Substitutions at the interface between a nanobody and a winged helix-turn-helix regulator

The target was a winged helix-turn-helix transcriptional regulator from Haloarculaceae. Its site combined helical surfaces, bearing both hydrophobic and charged side chains, with neighbouring loops, one of them acidic.

Target sequence: MSVKQSSISSEWSYENIISLFRKSDEPVLTAPEVADVFGVSTQAANYRLKNLIDRGELKRKQVGGAAVVYWIPRT

Starting nanobody sequence: EVQLVESGGGQVETGGSLRLSCQASGSTFSKYNMAWFRQRPGKEREFVATILAKGGVTTYGSSVKGRFTISRDNAKSTVYLQMNSLKPEDTAVYYCYAARNGRRSWGQGTQVTVSS

Computed backbone of the complex, before any changes:
């Protein structure tokens, strides 16, 4: 058993995700990397990342088969 | 893989302070992103703070920002959570968490109780 609780509040997760992107010295992050930081599934991370894309707070680029990177857009 | 043991929980009055420690054993500690989560009574587990392996970058949940400080000591394989200005709503089981490349570990938790 490696995970005790899978549910995490969605409201503060969006703000925490953006803070992670702003403070990270990595220029881009992937959904698995975001998922690892917050202890959630890659699917849950994808859902939140998609919402942040739809809000215009992130951009994404497919860089391989299933490989996608995300970043905060300039201006 | 890394194994995690928390300590430092206990009972404290509103406005008080506690320092939680999480001792890691096993694989290379310095390569892991470390975090604290908490589960308040009747609530879902929630993110508290993280400290990344690279650059020591820290991020905090909005309810604890300015009051809690996460830090790490790679030489001692330990992560800390300094909790100041504690409130009754900080009462929870606090869990240490470690992650690296999809490898995740949770501690068993330490109880923090803040009395009014």
């Amino acid at each position: 058993m490696s995970v005790k609780q899978s549910s995490i509040s969605s409201e503060w997760s969006y703000e925490n995700i953006i803070s992670l992107f702003r403070k990270s010295d990595e220029p881009v992050l992937t959904a698995p990397e975001v998922a690892d930081v917050f202890g959630v599934s890659t699917q849950a991370a994808n859902y939140r990342l998609k919402n942040l894309i739809d809000r215009g707070e992130l951009k994404r680029k497919q860089v391989g088969g299933a490989a996608v990177v995300y970043w905060i857009p300039r201006t | 893989e890394v194994q995690l043991v928390e300590s430092g929980g206990g009972q404290v009055e509103t406005g008080g302070s506690l320092r939680l420690s999480c001792q890691a054993s096993g694989s290379t500690f310095s390569k892991y992103n470390m975090a604290w989560f908490r589960q308040r009574p009747g609530k879902e587990r929630e993110f508290v703070a993280t400290i990344l392996a690279k650059g020591g970058v820290t991020t905090y949940g909005s309810s604890v920002k300015g009051r809690f400080t996460i830090s790490r000591d790679n030489a001692k394989s330990t992560v800390y959570l300094q909790m100041n200005s504690l409130k009754p709503e900080d009462t929870a089981v606090y869990y240490c968490y470690a992650a690296r490349n999809g490898r995740r570990s949770w501690g068993q938790g330490t109880q923090v109780t803040v009395s009014s």

Residues are numbered sequentially along each chain, without an antibody numbering scheme. All structures were computed, and every effect described here reflects how a predictive model rated the interface rather than any measurement.

Initially, the binder's CDR2 lay along target Leu20 to Glu26, CDR3 met target Ala35 to Val40, and framework phenylalanines covered target Phe38. Each variant was built on the current lead, meaning the best design up to that point, and compared with it. All substitutions were in the binder.

The first variant combined p.Leu52Ile in CDR2 with p.Arg104Lys in CDR3. Leu52 had rested against target Leu20, while Arg104 had formed a salt bridge with target Asp36, hydrogen-bonded to the backbone of Ala35 and Val40, and touched Gly39. The modelled interface deteriorated sharply, and the binder could not be placed reliably. Lysine keeps the charge but probably cannot reproduce arginine's spread of hydrogen bonds, although the isoleucine may also have contributed.

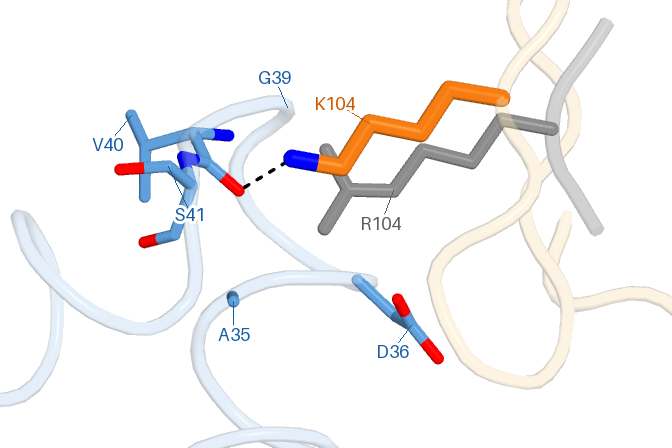
Binder p.Arg104Lys beside target Ala35, Asp36 and Val40, with the old side chain in gray, the new one in orange and target residues in blue. Each close-up shows one of several predicted models, with close polar atoms joined by dashes; the text goes by what most predictions agree on, which may be fewer bonds.

Next, p.Leu52Ile was paired with p.Tyr97Asn. Leu52 had met target Leu20, and Tyr97 in CDR3 had lain against target Asp36 and Gly39, hydrogen-bonding to the aspartate's backbone. This variant came out far behind in the prediction, with no dependable binding geometry. Asparagine is probably too short to stand in for tyrosine, but the effects of the two substitutions could not be separated.

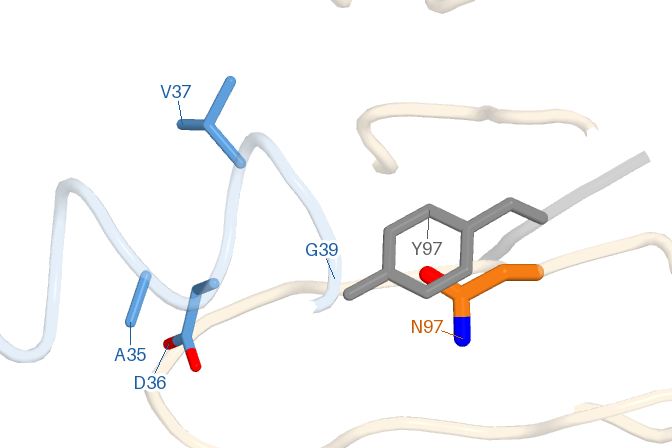
Binder p.Tyr97Asn near target Asp36 and Gly39.

The substitutions p.Thr59Arg and p.Arg100Gly altered more peripheral residues. Thr59 in CDR2 had grazed target Asn16, Ser19, Leu20 and Lys23, and Arg100 in CDR3 had just reached target Asp36. A large deterioration followed, leaving the modelled arrangement uncertain. Such faint contacts do not explain the loss, though arginine might crowd the target helix and glycine might loosen CDR3.

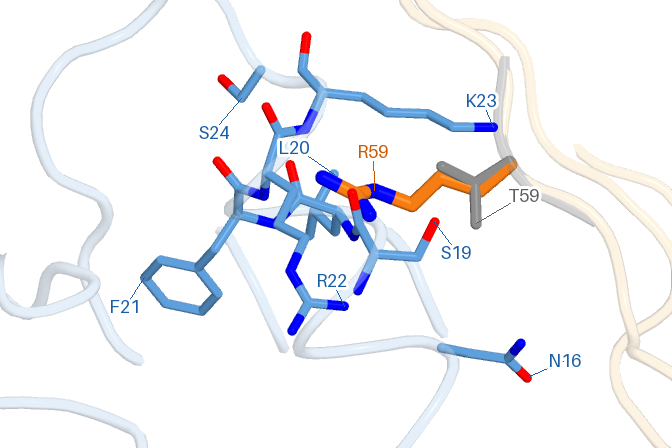
Binder p.Thr59Arg, superposed on the earlier design's pose, near target Asn16, Ser19, Leu20 and Lys23.

Another variant joined p.Thr59Ala, facing that same helix, with p.Asn101Ser in CDR3, where the asparagine had brushed target Asp36. It came out behind in the prediction. Ser101 gained a backbone hydrogen bond to target Asp36, but Ala59 no longer reached target Lys23, and packing was lost between binder Glu44 and target Ser7 and between binder Tyr97 and target Asp36. A small shift of the whole binder may have outweighed the new bond.

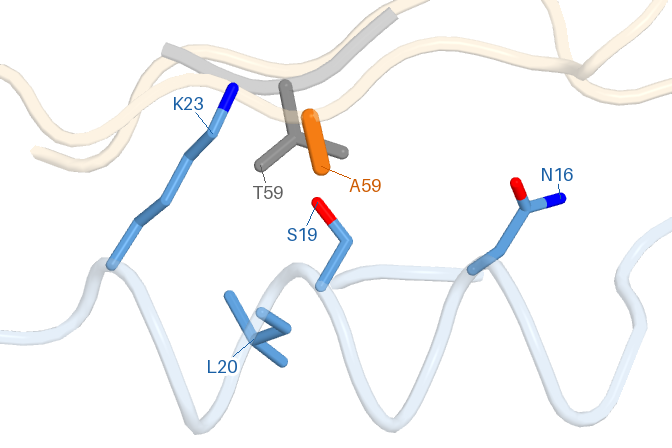
Binder p.Thr59Ala facing target Asn16, Ser19, Leu20 and Lys23.

With p.Leu52Asn and p.Tyr97Arg, the leucine against target Leu20 became polar and the tyrosine against target Asp36 and Gly39 became cationic. The prediction put this variant far behind and gave it no trustworthy orientation. Loss of hydrophobic contact, of the aromatic ring's fit, or of both could have been responsible.

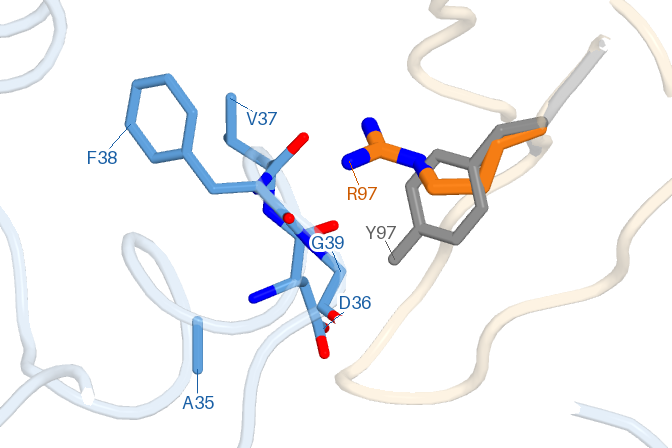
Binder p.Tyr97Arg, overlaid on the earlier design's pose, with target Asp36, Phe38 and Gly39.

The substitution p.Lys54Arg exchanged a CDR2 lysine that had touched target Asp25 and formed a salt bridge with Glu26. The modelled interface was essentially unchanged in quality, so the starting design remained the current lead. Arg54 contacted both acidic residues and moved the salt bridge to Asp25, while binder Thr59 gained a hydrogen bond to target Ser19. Either positive side chain apparently suited this loop.

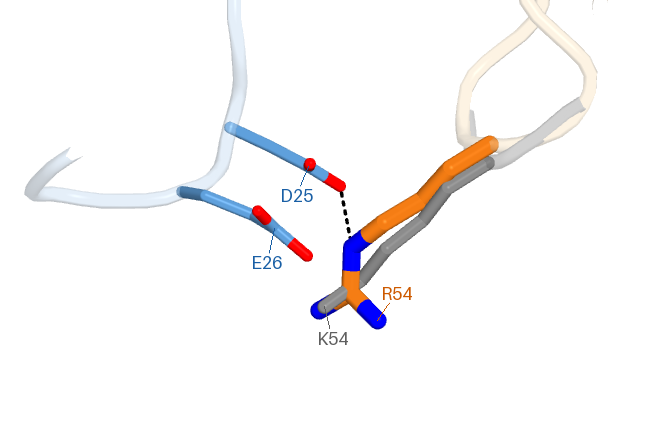
Binder p.Lys54Arg beside target Asp25 and Glu26.

Further along CDR2, p.Gly56Asn was combined with p.Val57Pro. Gly56 had made no consistent contact, and Val57 had leaned on target Lys23. The modelled interface improved, and this variant became the current lead. Pro57 kept the contact with Lys23, while Asn56 still had no stable partner. Binder Leu52 now reached target Ser24 and binder Thr59 settled against target Ser19, although backbone hydrogen bonds from binder Thr58 and Tyr60 to target Lys23 and Asn16, respectively, disappeared. Removing glycine and adding proline both restrict a backbone, so the pair may have favoured a better-fitting loop shape. Neither could be credited alone.

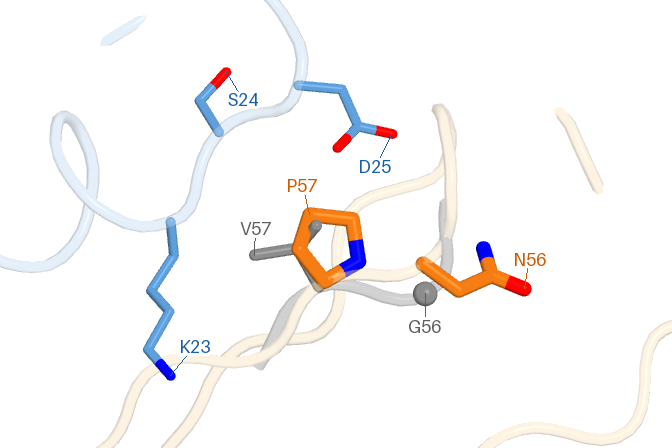
Binder p.Gly56Asn and p.Val57Pro near target Lys23, Ser24 and Asp25.

On this background, p.Gly55Val and p.Gly102Ala replaced a CDR2 glycine that had skimmed target Asp25 and a CDR3 glycine whose backbone had hydrogen-bonded to target Asp36. The pair fell behind in the prediction. Val55 made closer contact with Asp25 and Ala102 kept the hydrogen bond, so no lost contact accounted for the result. A nonpolar group beside a carboxylate, or backbone strain at position 102, may have been the cost.

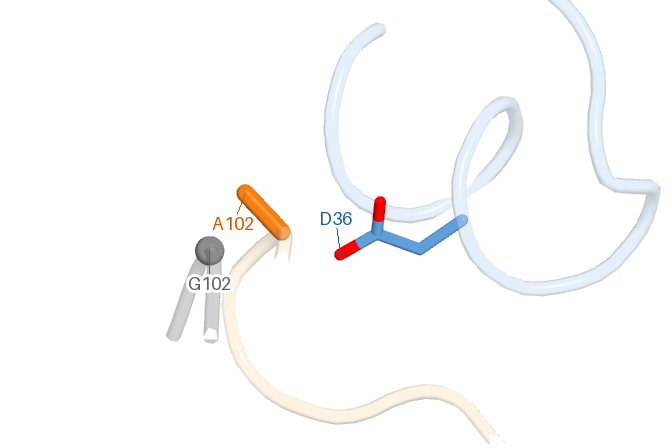
Binder p.Gly102Ala beside target Asp36.

In CDR1, p.Asn33Phe enlarged a residue that had only lightly touched target Val37. The modelled interface deteriorated greatly. Phe33 lay against target Asp36 and Val37, and binder Tyr60 regained its backbone bond to target Asn16, but binder Lys54 and Thr59 lost their packing with target Glu26 and Ser19. Binder Glu46 also approached the similarly charged target Glu11. The ring seems to have gained local contact by displacing the rest of the binder.

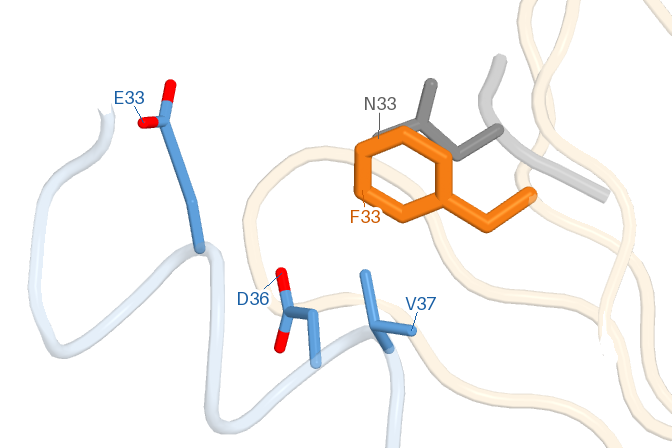
Binder p.Asn33Phe near target Glu33, Asp36 and Val37.

The substitution p.Tyr97Phe removed only the hydroxyl from the tyrosine that had bonded to the backbone of target Asp36 and touched Asp36 and Gly39. This variant came out behind in the prediction. Phe97 retained only the Gly39 contact, although binder Thr58 recovered its backbone bond to target Lys23. The hydroxyl therefore probably both supplied a useful bond and held the ring against Asp36.

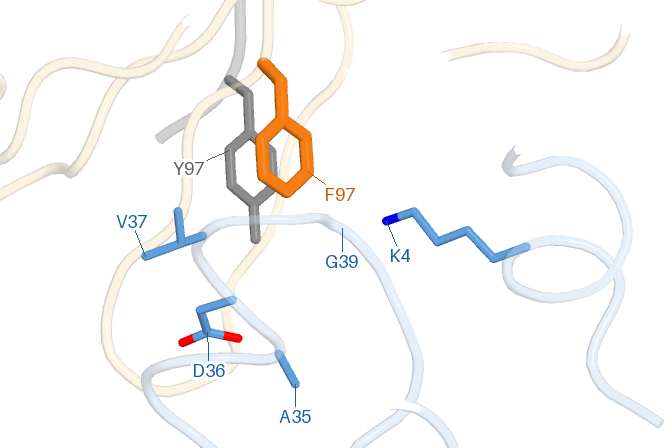
Binder p.Tyr97Phe with target Ala35, Asp36 and Gly39.

The pair p.Tyr97Ile and p.Gly102Val placed branched side chains at positions that had each hydrogen-bonded to target Asp36. It trailed far behind in the prediction, and no convincing complex emerged. Isoleucine lacks tyrosine's ring and hydroxyl, and valine may distort a backbone suited to glycine, so either could have contributed.

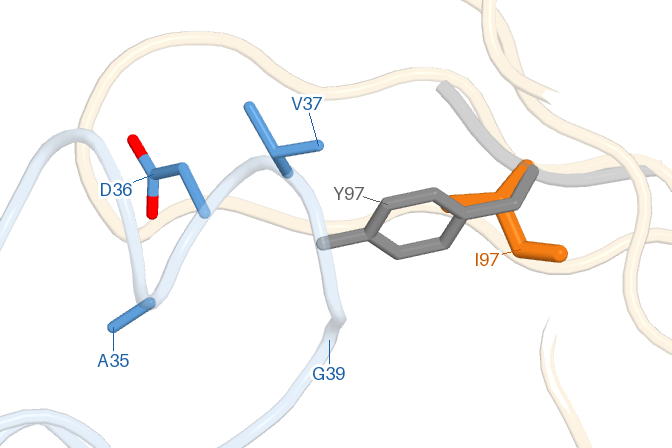
Binder p.Tyr97Ile, superposed on the earlier design's pose, near target Asp36 and Gly39.

Made alone, p.Arg104Ala truncated the arginine that had engaged target Ala35, Asp36, Gly39 and Val40. The deterioration was severe, and the binder's modelled position became unclear. Alanine offers neither a salt bridge nor side-chain hydrogen bonds, which suggests that this network anchored CDR3.

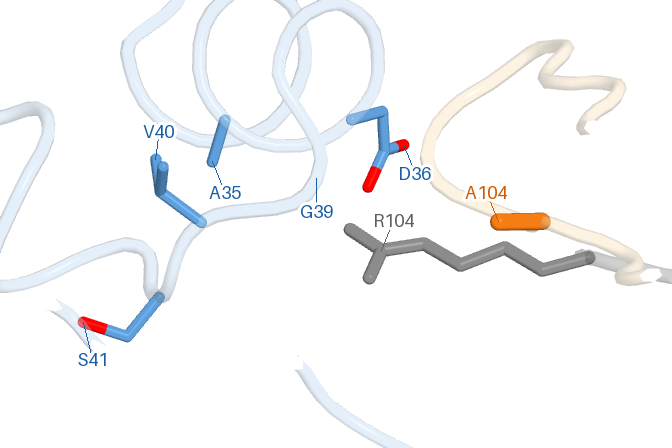
Binder p.Arg104Ala with target Ala35, Asp36, Gly39 and Val40.

Another variant combined p.Arg100Asn, at the fringe of target Asp36, with p.Arg104Trp, within that same network. It came out far behind in the prediction, without a well-defined placement. Tryptophan's bulk probably could not replace arginine's polar contacts, and the pair also stripped positive charge from a loop facing an aspartate.

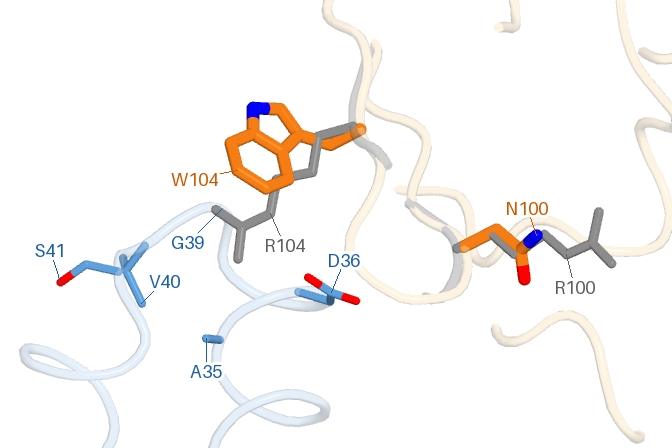
Binder p.Arg104Trp and p.Arg100Asn, overlaid on the earlier design's pose, near target Ala35, Asp36 and Val40.

In CDR2, p.Gly55Asn added a side chain where glycine had scarcely reached target Asp25. The variant came out ahead in the prediction and became the current lead. Asn55 both rested against Asp25 and hydrogen-bonded to it. An amide can donate a hydrogen bond to a carboxylate, as the earlier valine side chain could not, which plausibly explains the gain.

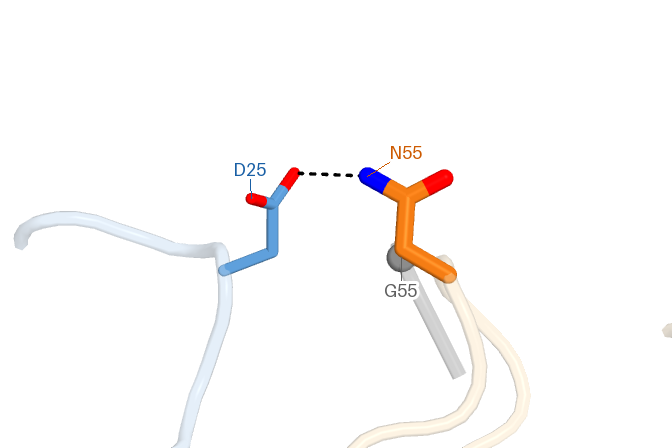
Binder p.Gly55Asn beside target Asp25.

The substitution p.Ala99Glu changed a small CDR3 residue that had sat against target Asp36. The modelled interface deteriorated steeply, and no reliable contacts could be assigned. Glutamate probably brought both crowding and charge repulsion to the aspartate.

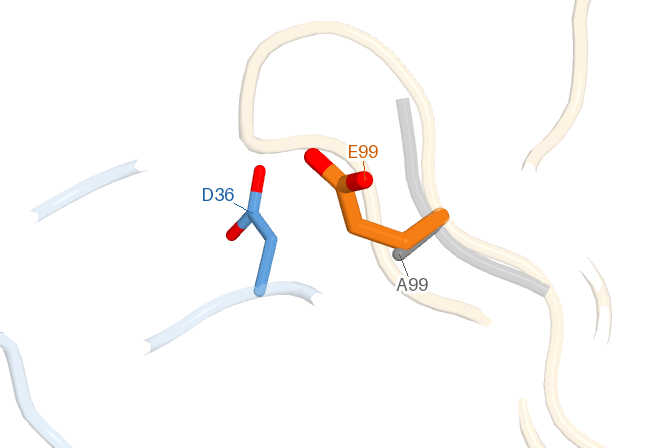
Binder p.Ala99Glu, superposed on the earlier design's pose, beside target Asp36.

With p.Arg104Glu, the charge was reversed on the residue that had paired with target Asp36 and bonded to the nearby backbone. The prediction left this variant far behind, its docking unresolved. Glutamate would be expected to repel Asp36 and cannot donate hydrogen bonds to backbone carbonyls.

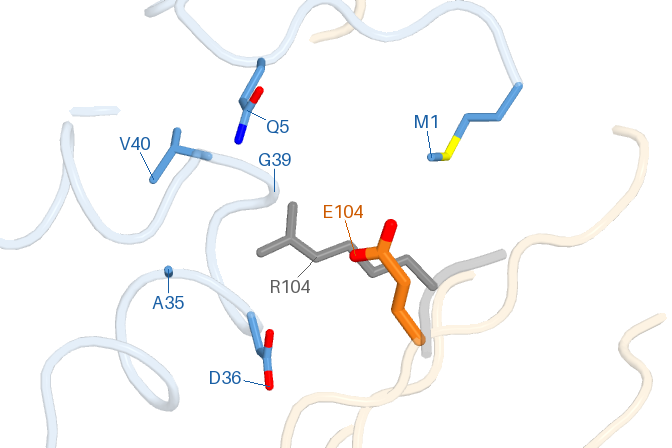
Binder p.Arg104Glu near target Ala35, Asp36, Gly39 and Val40.

The best design overall carried p.Gly55Asn, p.Gly56Asn and p.Val57Pro, all in CDR2. It came out far ahead of the starting nanobody in the prediction, and its interface was modelled with confidence.

Final sequence: EVQLVESGGGQVETGGSLRLSCQASGSTFSKYNMAWFRQRPGKEREFVATILAKNNPTTYGSSVKGRFTISRDNAKSTVYLQMNSLKPEDTAVYYCYAARNGRRSWGQGTQVTVSS

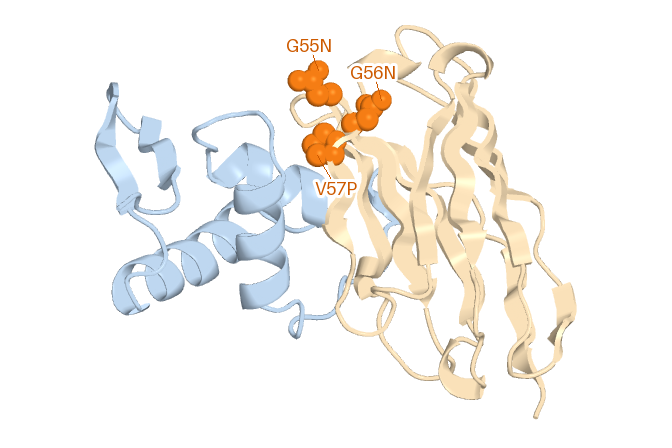
The whole final complex, with the target in pale blue, the binder in pale orange and the side chains that differ from the start as orange spheres.

Taken together, the predictions favoured a binder that surrounds target Asp36 with its original CDR3 chemistry: arginine at 104 for the salt bridge and bonds to the target backbone, tyrosine at 97 with its hydroxyl, and a small, uncharged alanine at 99. Glycine at 102 and leucine at 52 also seemed worth keeping, although neither was changed alone. Binder Phe37, Phe47, Thr50 and Trp106 covered the hydrophobic target residues Ile8, Val37 and Phe38, but were never varied.

Around the target's acidic loop, the predictions favoured lysine or arginine at binder position 54, a hydrogen-bonding asparagine at 55, and the Asn56–Pro57 pair beside target Lys23. They disfavoured acidic side chains facing target Asp36, a bulky ring at binder position 33, and every tested variant that replaced binder Tyr97 or Arg104.